The starting design is a 91-residue helical minibinder that rests its second and third helices against glucose-6-phosphate isomerase from Atribacterota. All structures and binding changes described here are computed, not measured in the lab.

Target sequence: MKEILKKRNLLEAEAETGNNTFSDILSKVDSNVVRDTLMLLRENESESGRIKVGYTTIYPQCFTRGHIHAPLEEVYFITSGKGIMEIEGEKFEAEAGDVVYIPFAKFHRTENPYHLPLSYVWITVKKEG

Starting design: MSEEDKEKLKERFKKMFEILLKNKGKPLSEEDKKEIKKLGNEMIEIAKKNRNEDLFFEVQTAAAMLILKSRRGELTEEIGEKALEELEKLM

Backbone model:
Amino acid sequence: MKEILKKRNLLEAEAETGNNTFSDILSKVDSNVVRDTLMLLRENESESGRIKVGYTTIYPQCFTRGHIHAPLEEVYFITSGKGIMEIEGEKFEAEAGDVVYIPFAKFHRTENPYHLPLSYVWITVKKEG
Amino acid sequence: MSEEDKEKLKERFKKMFEILLKNKGKPLSEEDKKEIKKLGNEMIEIAKKNRNEDLFFEVQTAAAMLILKSRRGELTEEIGEKALEELEKLM
């Protein structure tokens, strides 16, 4: 049964890997691919099943591995800090207040080479059909 | 926050820091990883109980940085003291 969400606060959100936010950092500490993601809206909680919303923090001197979301486009809204975005080989800085748009089927990666956490809301939208 | 909750959070932070400082420059054992996870989650639950969003994020950021610095051999008592001071400002 699909349970449609009306509201979720960040403090109510579950970590992407379940209820244990520390699992990823302790298992990944040697790689610097360290981030925490809170799930704000899961796909099965929306009417369309096409929207997902999360909140990610990339810790100082850490980064994401990078990948392609073929059936998805994605938007970040940076809420805190700054970092380096890489989309299809082009690198640019983003900071609090910025929107970052990631088109369908584009490689993207986020790096935080600075001393403060980089946090952002992200929204993915599946391509119809 | 109640004084009881403040002391519980600080106690857990100090225990976590002691484990990390003892293991500076070395991989953590599975037993130590389990204890660190437990302490961190207890601190997070205290922040959630008090609906203290700033503390919720700062606990996680401080723990992450101490874990990283410990593994890299960079952790010091001063770093732990400063991290605790930053947490205390949010209580």
């Amino acid at each position: 049964m699909k349970e449609i969400l009306k509201k979720r606060n960040l403090l109510e959100a579950e970590a992407e890997t379940g209820n244990n936010t520390f699992s990823d950092i302790l298992s990944k500490v040697d790689s610097n691919v360290v981030r925490d993601t809170l799930m704000l809206l899961r796909e099965n909680e929306s009417e369309s099943g096409r929207i997902k919303v999360g909140y990610t923090t990339i810790y100082p001197q850490c980064f994401t591995r990078g990948h392609i979301h073929a059936p998805l486009e994605e938007v970040y809204f940076i809420t805190s800090g700054k970092g380096i975005m890489e989309i299809e080989g082009e690198k640019f800085e983003a900071e609090a207040g910025d929107v970052v748009y990631i088109p369908f089927a584009k490689f993207h990666r986020t790096e935080n080479p600075y001393h403060l956490p980089l946090s952002y809301v992200w929204i993915t939208v599946k391509k119809e059909g | 926050m109640s004084e009881e909750d403040k002391e519980k959070l600080k106690e857990r932070f100090k225990k976590m820091f002691e484990i990390l400082l003892k293991n500076k420059g070395k991989p953590l054992s599975e037993e130590d990883k389990k204890e660190i996870k437990k302490l961190g989650n207890e601190m997070i639950e205290i922040a959630k109980k008090n609906r203290n969003e700033d503390l919720f994020f700062e606990v996680q950021t401080a723990a992450a940085m101490l874990i990283l610095k410990s593994r890299r051999g960079e952790l010091t008592e001063e770093i732990g003291e400063k991290a605790l001071e930053e947490l205390e400002k949010l209580m």

Helix 3 supplies most of the interface. Its Phe56 and Phe57 sit around target Leu38, Ala64 and Ile67 meet target Ile25, and Arg71 pairs with target Asp30. Helix 2 lies alongside, reaching target Phe22 and Leu26. Each design below is made from the best design so far.

## Design 1: E53Y

E53Y puts tyrosine on helix 3, where Glu53 only grazes target Leu10 and Leu11. Predicted engagement of the target stays about the same, and the edit is not kept. Tyr53 hydrogen-bonds to target Asn9 and lies against it and Leu11, so added contacts do not guarantee a better design.

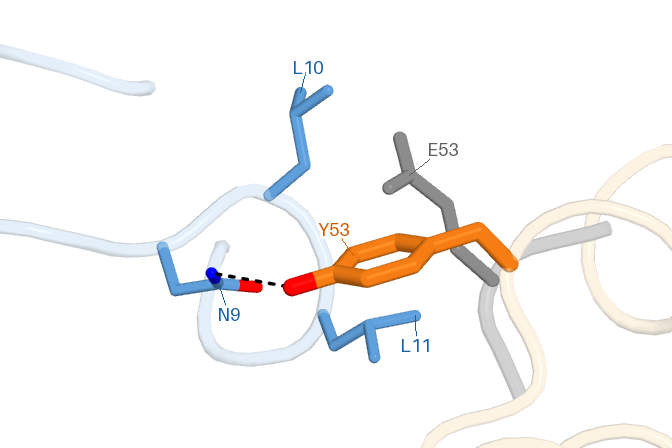
E53Y beside target Asn9, Leu10 and Leu11, with the old side chain gray, the new one orange and target residues blue. Here and below, any dashes link polar atoms that lie close in one sampled model; the text goes by what most predictions agree on, which may be fewer bonds.

## Design 2: I44G

I44G removes a helix 2 side chain that rests on target Phe22. Relative to the starting design, it makes the predicted interaction weaker. Gly44 has no steady contact with the target. The likely cost is lost nonpolar cover for the ring, and glycine may also loosen the helix. Ile44 stays.

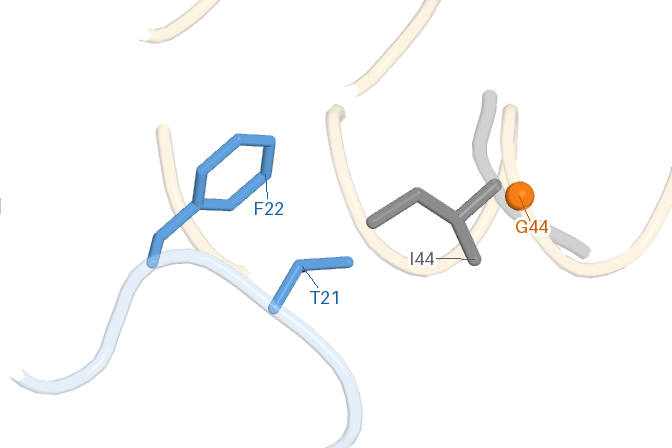
I44G near target Thr21 and Phe22.

## Design 3: K37I and L68F

K37I replaces a helix 2 lysine that skims target Asn20, Phe22, Ser23 and Leu26, while L68F enlarges a helix 3 leucine touching target Val29. When the pair is modeled, the complex is stabilized, and both edits carry forward. Ile37 settles against target Phe22, Ser23 and Leu26, and Phe68 spans target Val29, Val34 and Cys62. Both plausibly improve nonpolar packing, but neither can be credited alone.

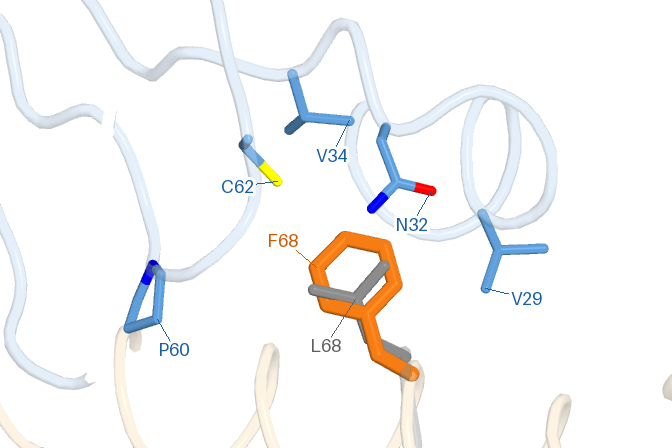
L68F among target Val29, Asn32, Val34, Pro60 and Cys62.

## Design 4: G40I

G40I adds a branched side chain to helix 2, where Gly40 hardly reaches target Phe22. Predicted binding after this edit is reduced, so Gly40 stays. Ile40 contacts the ring, but binder Ile37 and Ile44 lose it, and binder Gln60 loses its hydrogen bond to target Thr21. The extra bulk appears to crowd out its neighbors.

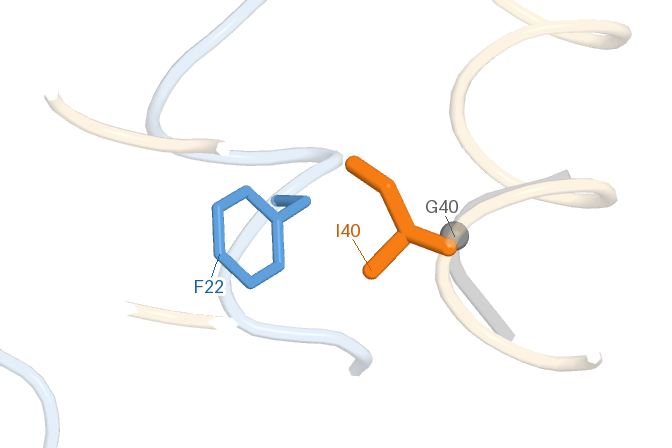
G40I beside target Phe22.

## Design 5: Q60Y and T61V

Q60Y and T61V alter adjacent helix 3 residues: Gln60 hydrogen-bonds to target Thr21, and Thr61 leans on target Pro117. Against the best design so far, the variant is predicted to bind far more weakly, and it is dropped. Val61 keeps the proline contact, while Tyr60 meets target Thr21 and Phe22 without the hydrogen bond. Binder Ile36 and Phe57 lose target Leu26 and Leu38, respectively, suggesting a shifted fit that either edit could cause.

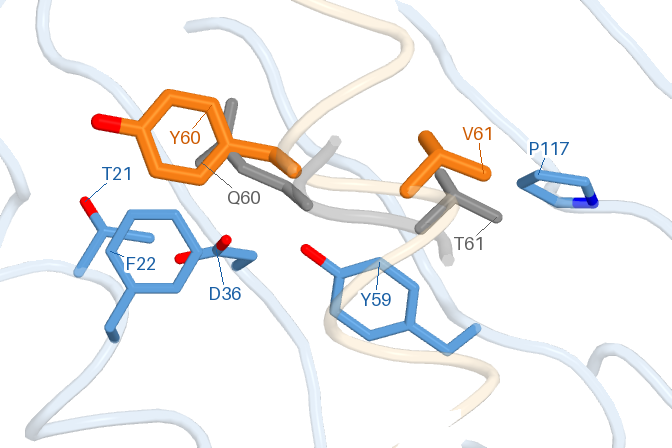
Q60Y and T61V with target Thr21, Phe22, Asp36, Tyr59 and Pro117.

## Design 6: R71K

R71K keeps the positive charge on helix 3, where Arg71 lies over target Val29 and forms a salt bridge with Asp30. The computed verdict on binding is a large loss, so Arg71 stays. Lys71 still pairs with target Asp30 but leaves Val29. Arginine's longer reach and flat tip probably matter beyond its charge.

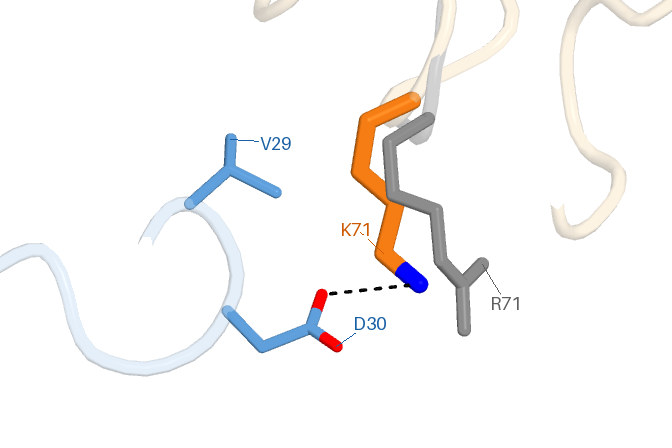
R71K beside target Val29 and Asp30.

## Design 7: N41H and Q60D

N41H changes a helix 2 asparagine that brushes target Asn20 and Phe22, and Q60D replaces the glutamine bonded to target Thr21. Predicted engagement falls sharply, and neither edit is kept. The binder cannot be placed reliably on the target, so there are no contacts to explain the loss or separate the edits.

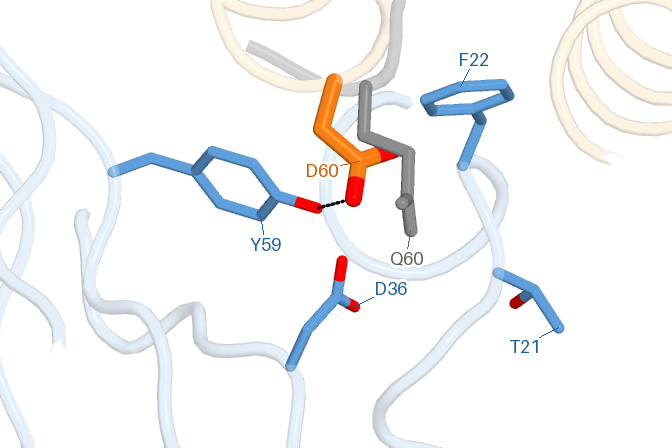
Q60D with target Thr21, Phe22, Asp36 and Tyr59.

## Design 8: E53L

E53L returns to the binder glutamate at the fringe of target Leu10 and Leu11. Relative to the best design so far, it makes the predicted interaction stronger and carries forward. Leu53 nestles against both leucines. Tyrosine also removes the charge yet brings no gain, so the benefit probably comes from leucine's fit to this nonpolar pair.

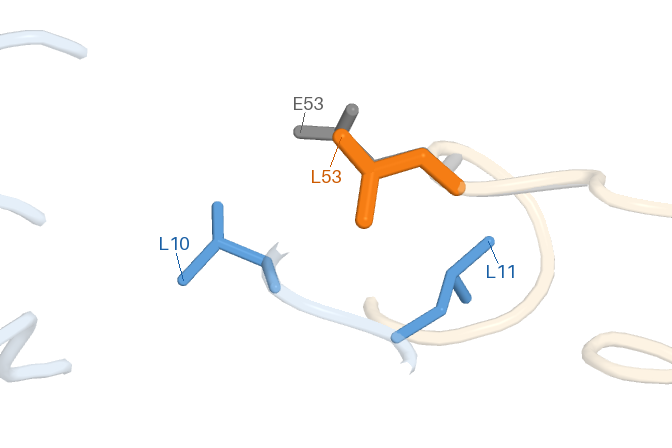
E53L beside target Leu10 and Leu11.

## Design 9: L28Y

L28Y enlarges a binder loop residue in faint contact with target Leu26. When it is modeled, the complex is essentially unaffected, and Leu28 stays. Tyr28 rests on target Leu26. Elsewhere, binder Arg72 gains a hydrogen bond to target Asn32, while binder Asn41 loses the one it now makes to target Asn20. These changes may cancel.

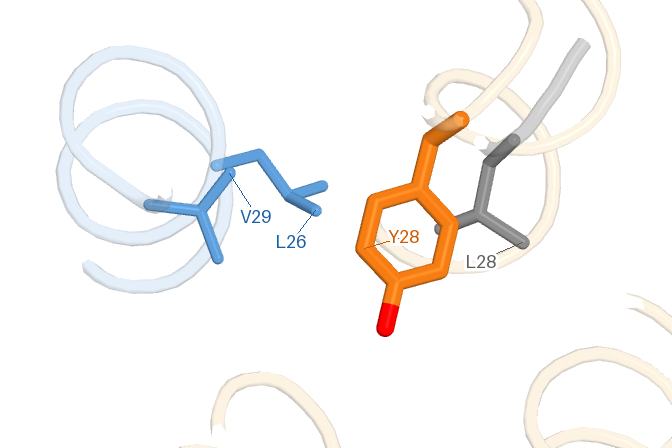
L28Y near target Leu26 and Val29.

## Design 10: R51N and Q60E

R51N replaces a binder loop arginine salt-bridged to target Glu12, and Q60E makes the residue bonded to target Thr21 acidic. Binding after these edits is expected to be reduced, and both are dropped. Asn51 loses the bridge and only grazes target Leu11. Glu60 still touches target Thr21, without the hydrogen bond, and sits near target Asp36. Lost attraction and new repulsion could each contribute.

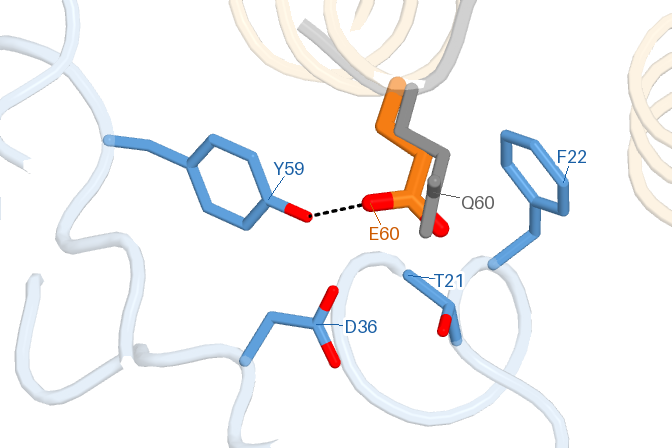
Q60E with target Thr21, Phe22, Asp36 and Tyr59.

## Design 11: A64V

A64V enlarges the helix 3 alanine tucked against target Ile25 and Tyr59. The variant and the best design so far are predicted to bind about equally, so Ala64 stays. Val64 touches the same residues, suggesting that the site accepts a little more bulk without rewarding it.

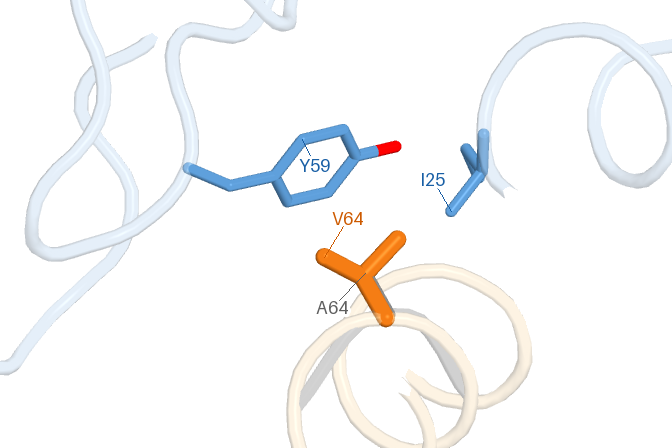
A64V beside target Ile25 and Tyr59.

## Design 12: R51E and F68E

R51E reverses the charge paired with target Glu12, and F68E replaces the ring covering target Val29, Val34 and Cys62. The binding prediction is a large loss, and neither edit is kept. Glu51 merely brushes target Leu11, and Glu68 scarcely reaches target Asn32. The broken salt bridge and the uncovered nonpolar patch are both plausible causes.

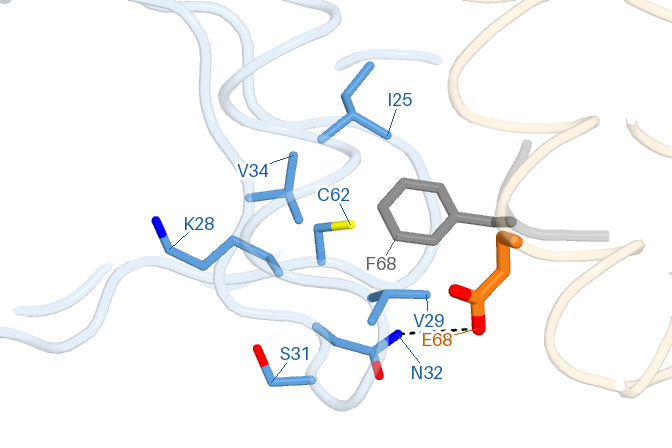
F68E among target Ile25, Lys28, Val29, Ser31, Asn32, Val34 and Cys62.

## Design 13: N41D

N41D turns the helix 2 amide that hydrogen-bonds to target Asn20 into an acid of similar size. Predicted engagement strengthens, and the edit carries forward. Asp41 keeps that bond, while binder Gln60 loses its bond to target Thr21. A charged acceptor may suit the target's amide better, but the contacts alone do not explain the gain.

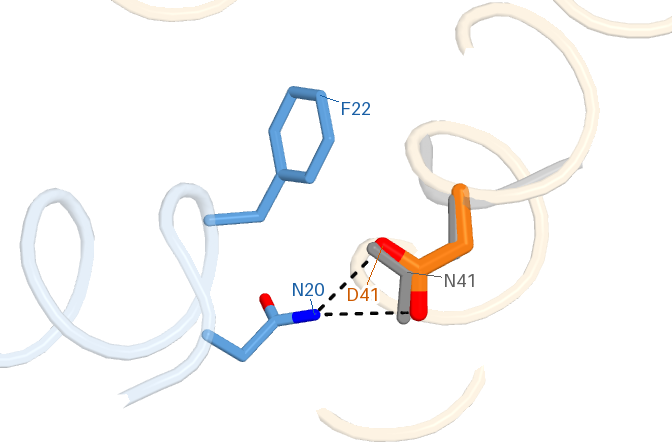
N41D beside target Asn20 and Phe22.

## Design 14: D54P and L84W

D54P in helix 3 and L84W in helix 4 change residues with no steady target contact. Relative to the best design so far, they make the predicted interaction neither stronger nor weaker, and they are not kept. Pro54 and Trp84 also stay off the target, which probably explains the tolerance, although proline generally risks disrupting a helix.

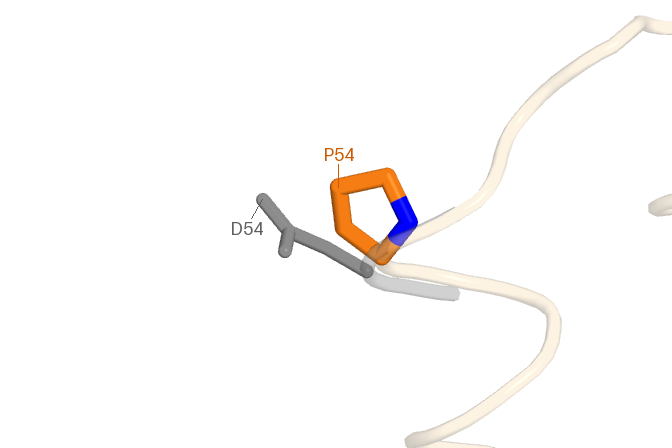
D54P, with no target residue close enough to be drawn.

## Design 15: A64G

A64G removes the binder methyl group that meets target Ile25 and Tyr59. When it is modeled, the complex is greatly destabilized, so Ala64 stays. Gly64 hardly reaches either residue, and binder Phe57 loses target Leu38. Since valine is tolerated, this site seems to need at least a small side chain, to fill space or steady the helix.

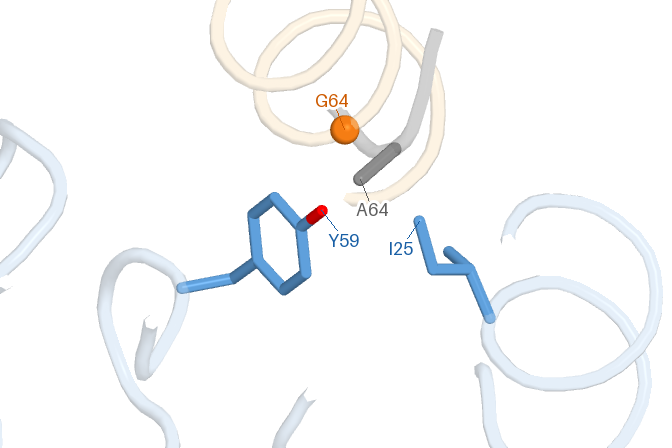
A64G beside target Ile25 and Tyr59.

## Design 16: I67R

I67R puts a charge on helix 3, where Ile67 fits against target Ile25, Leu26 and Val29. Predicted binding after the edit is sharply reduced, and Ile67 stays. Arg67 keeps target Val29 and forms a salt bridge with Asp30, but leaves Ile25 and Leu26. The bridge apparently cannot repay the lost hydrophobic packing.

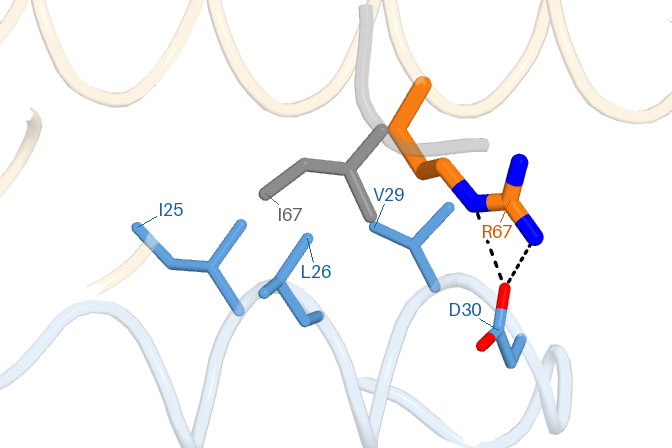
I67R among target Ile25, Leu26, Val29 and Asp30.

## Design 17: R51K and F56D

R51K shortens the loop residue that touches target Leu11 and pairs with Glu12, while F56D replaces a helix 3 ring lying on target Leu11 and Leu38. Against the best design so far, the variant is predicted to bind far more weakly, and it is dropped. Lys51 makes no salt bridge, and Asp56 keeps only target Leu11. Either the lost pairing or an acid on a nonpolar surface could be responsible.

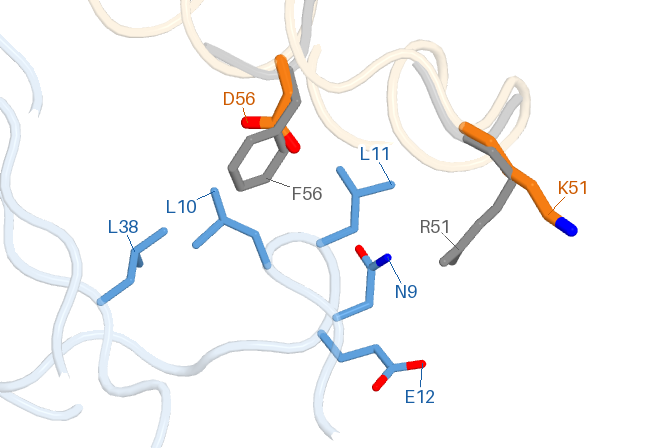
F56D and R51K with target Asn9, Leu10, Leu11, Glu12 and Leu38.

## What this target wants

The best overall is design 13, which carries K37I, N41D, E53L and L68F. It is predicted to bind far better than the starting design, with a confidently modeled interface.

Final design: MSEEDKEKLKERFKKMFEILLKNKGKPLSEEDKKEIIKLGDEMIEIAKKNRNLDLFFEVQTAAAMLIFKSRRGELTEEIGEKALEELEKLM

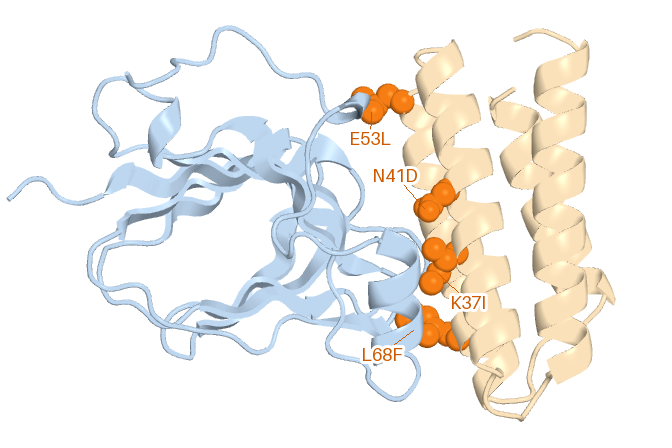
The final complex, with the target pale blue, the binder pale orange and side chains that differ from the start as orange spheres.

The predictions favor fitted nonpolar cover for target Phe22, Ile25, Leu26 and Val29, supplied by binder Ile37, Ile44, Ala64, Ile67 and Phe68, though the benefit of Ile37 and Phe68 is seen only jointly. Size matters in the binder: position 40 does better as glycine than isoleucine, and position 64 takes alanine or valine. Around target Leu10, Leu11 and Leu38, the favored design places Leu53 alongside its Phe56 and Phe57.

Among polar contacts, the predictions favor binder Arg71 at target Asp30 and binder Asp41 at target Asn20. They also support keeping binder Arg51 by target Glu12 and Gln60 by target Thr21, less certainly, because those positions change only in paired edits.

They argue against glycine at binder positions 44 and 64, lysine at 71 and arginine at 67, and probably against acids at 56, 60 and 68. A new contact is seldom predicted to help when it costs packing that is already in place.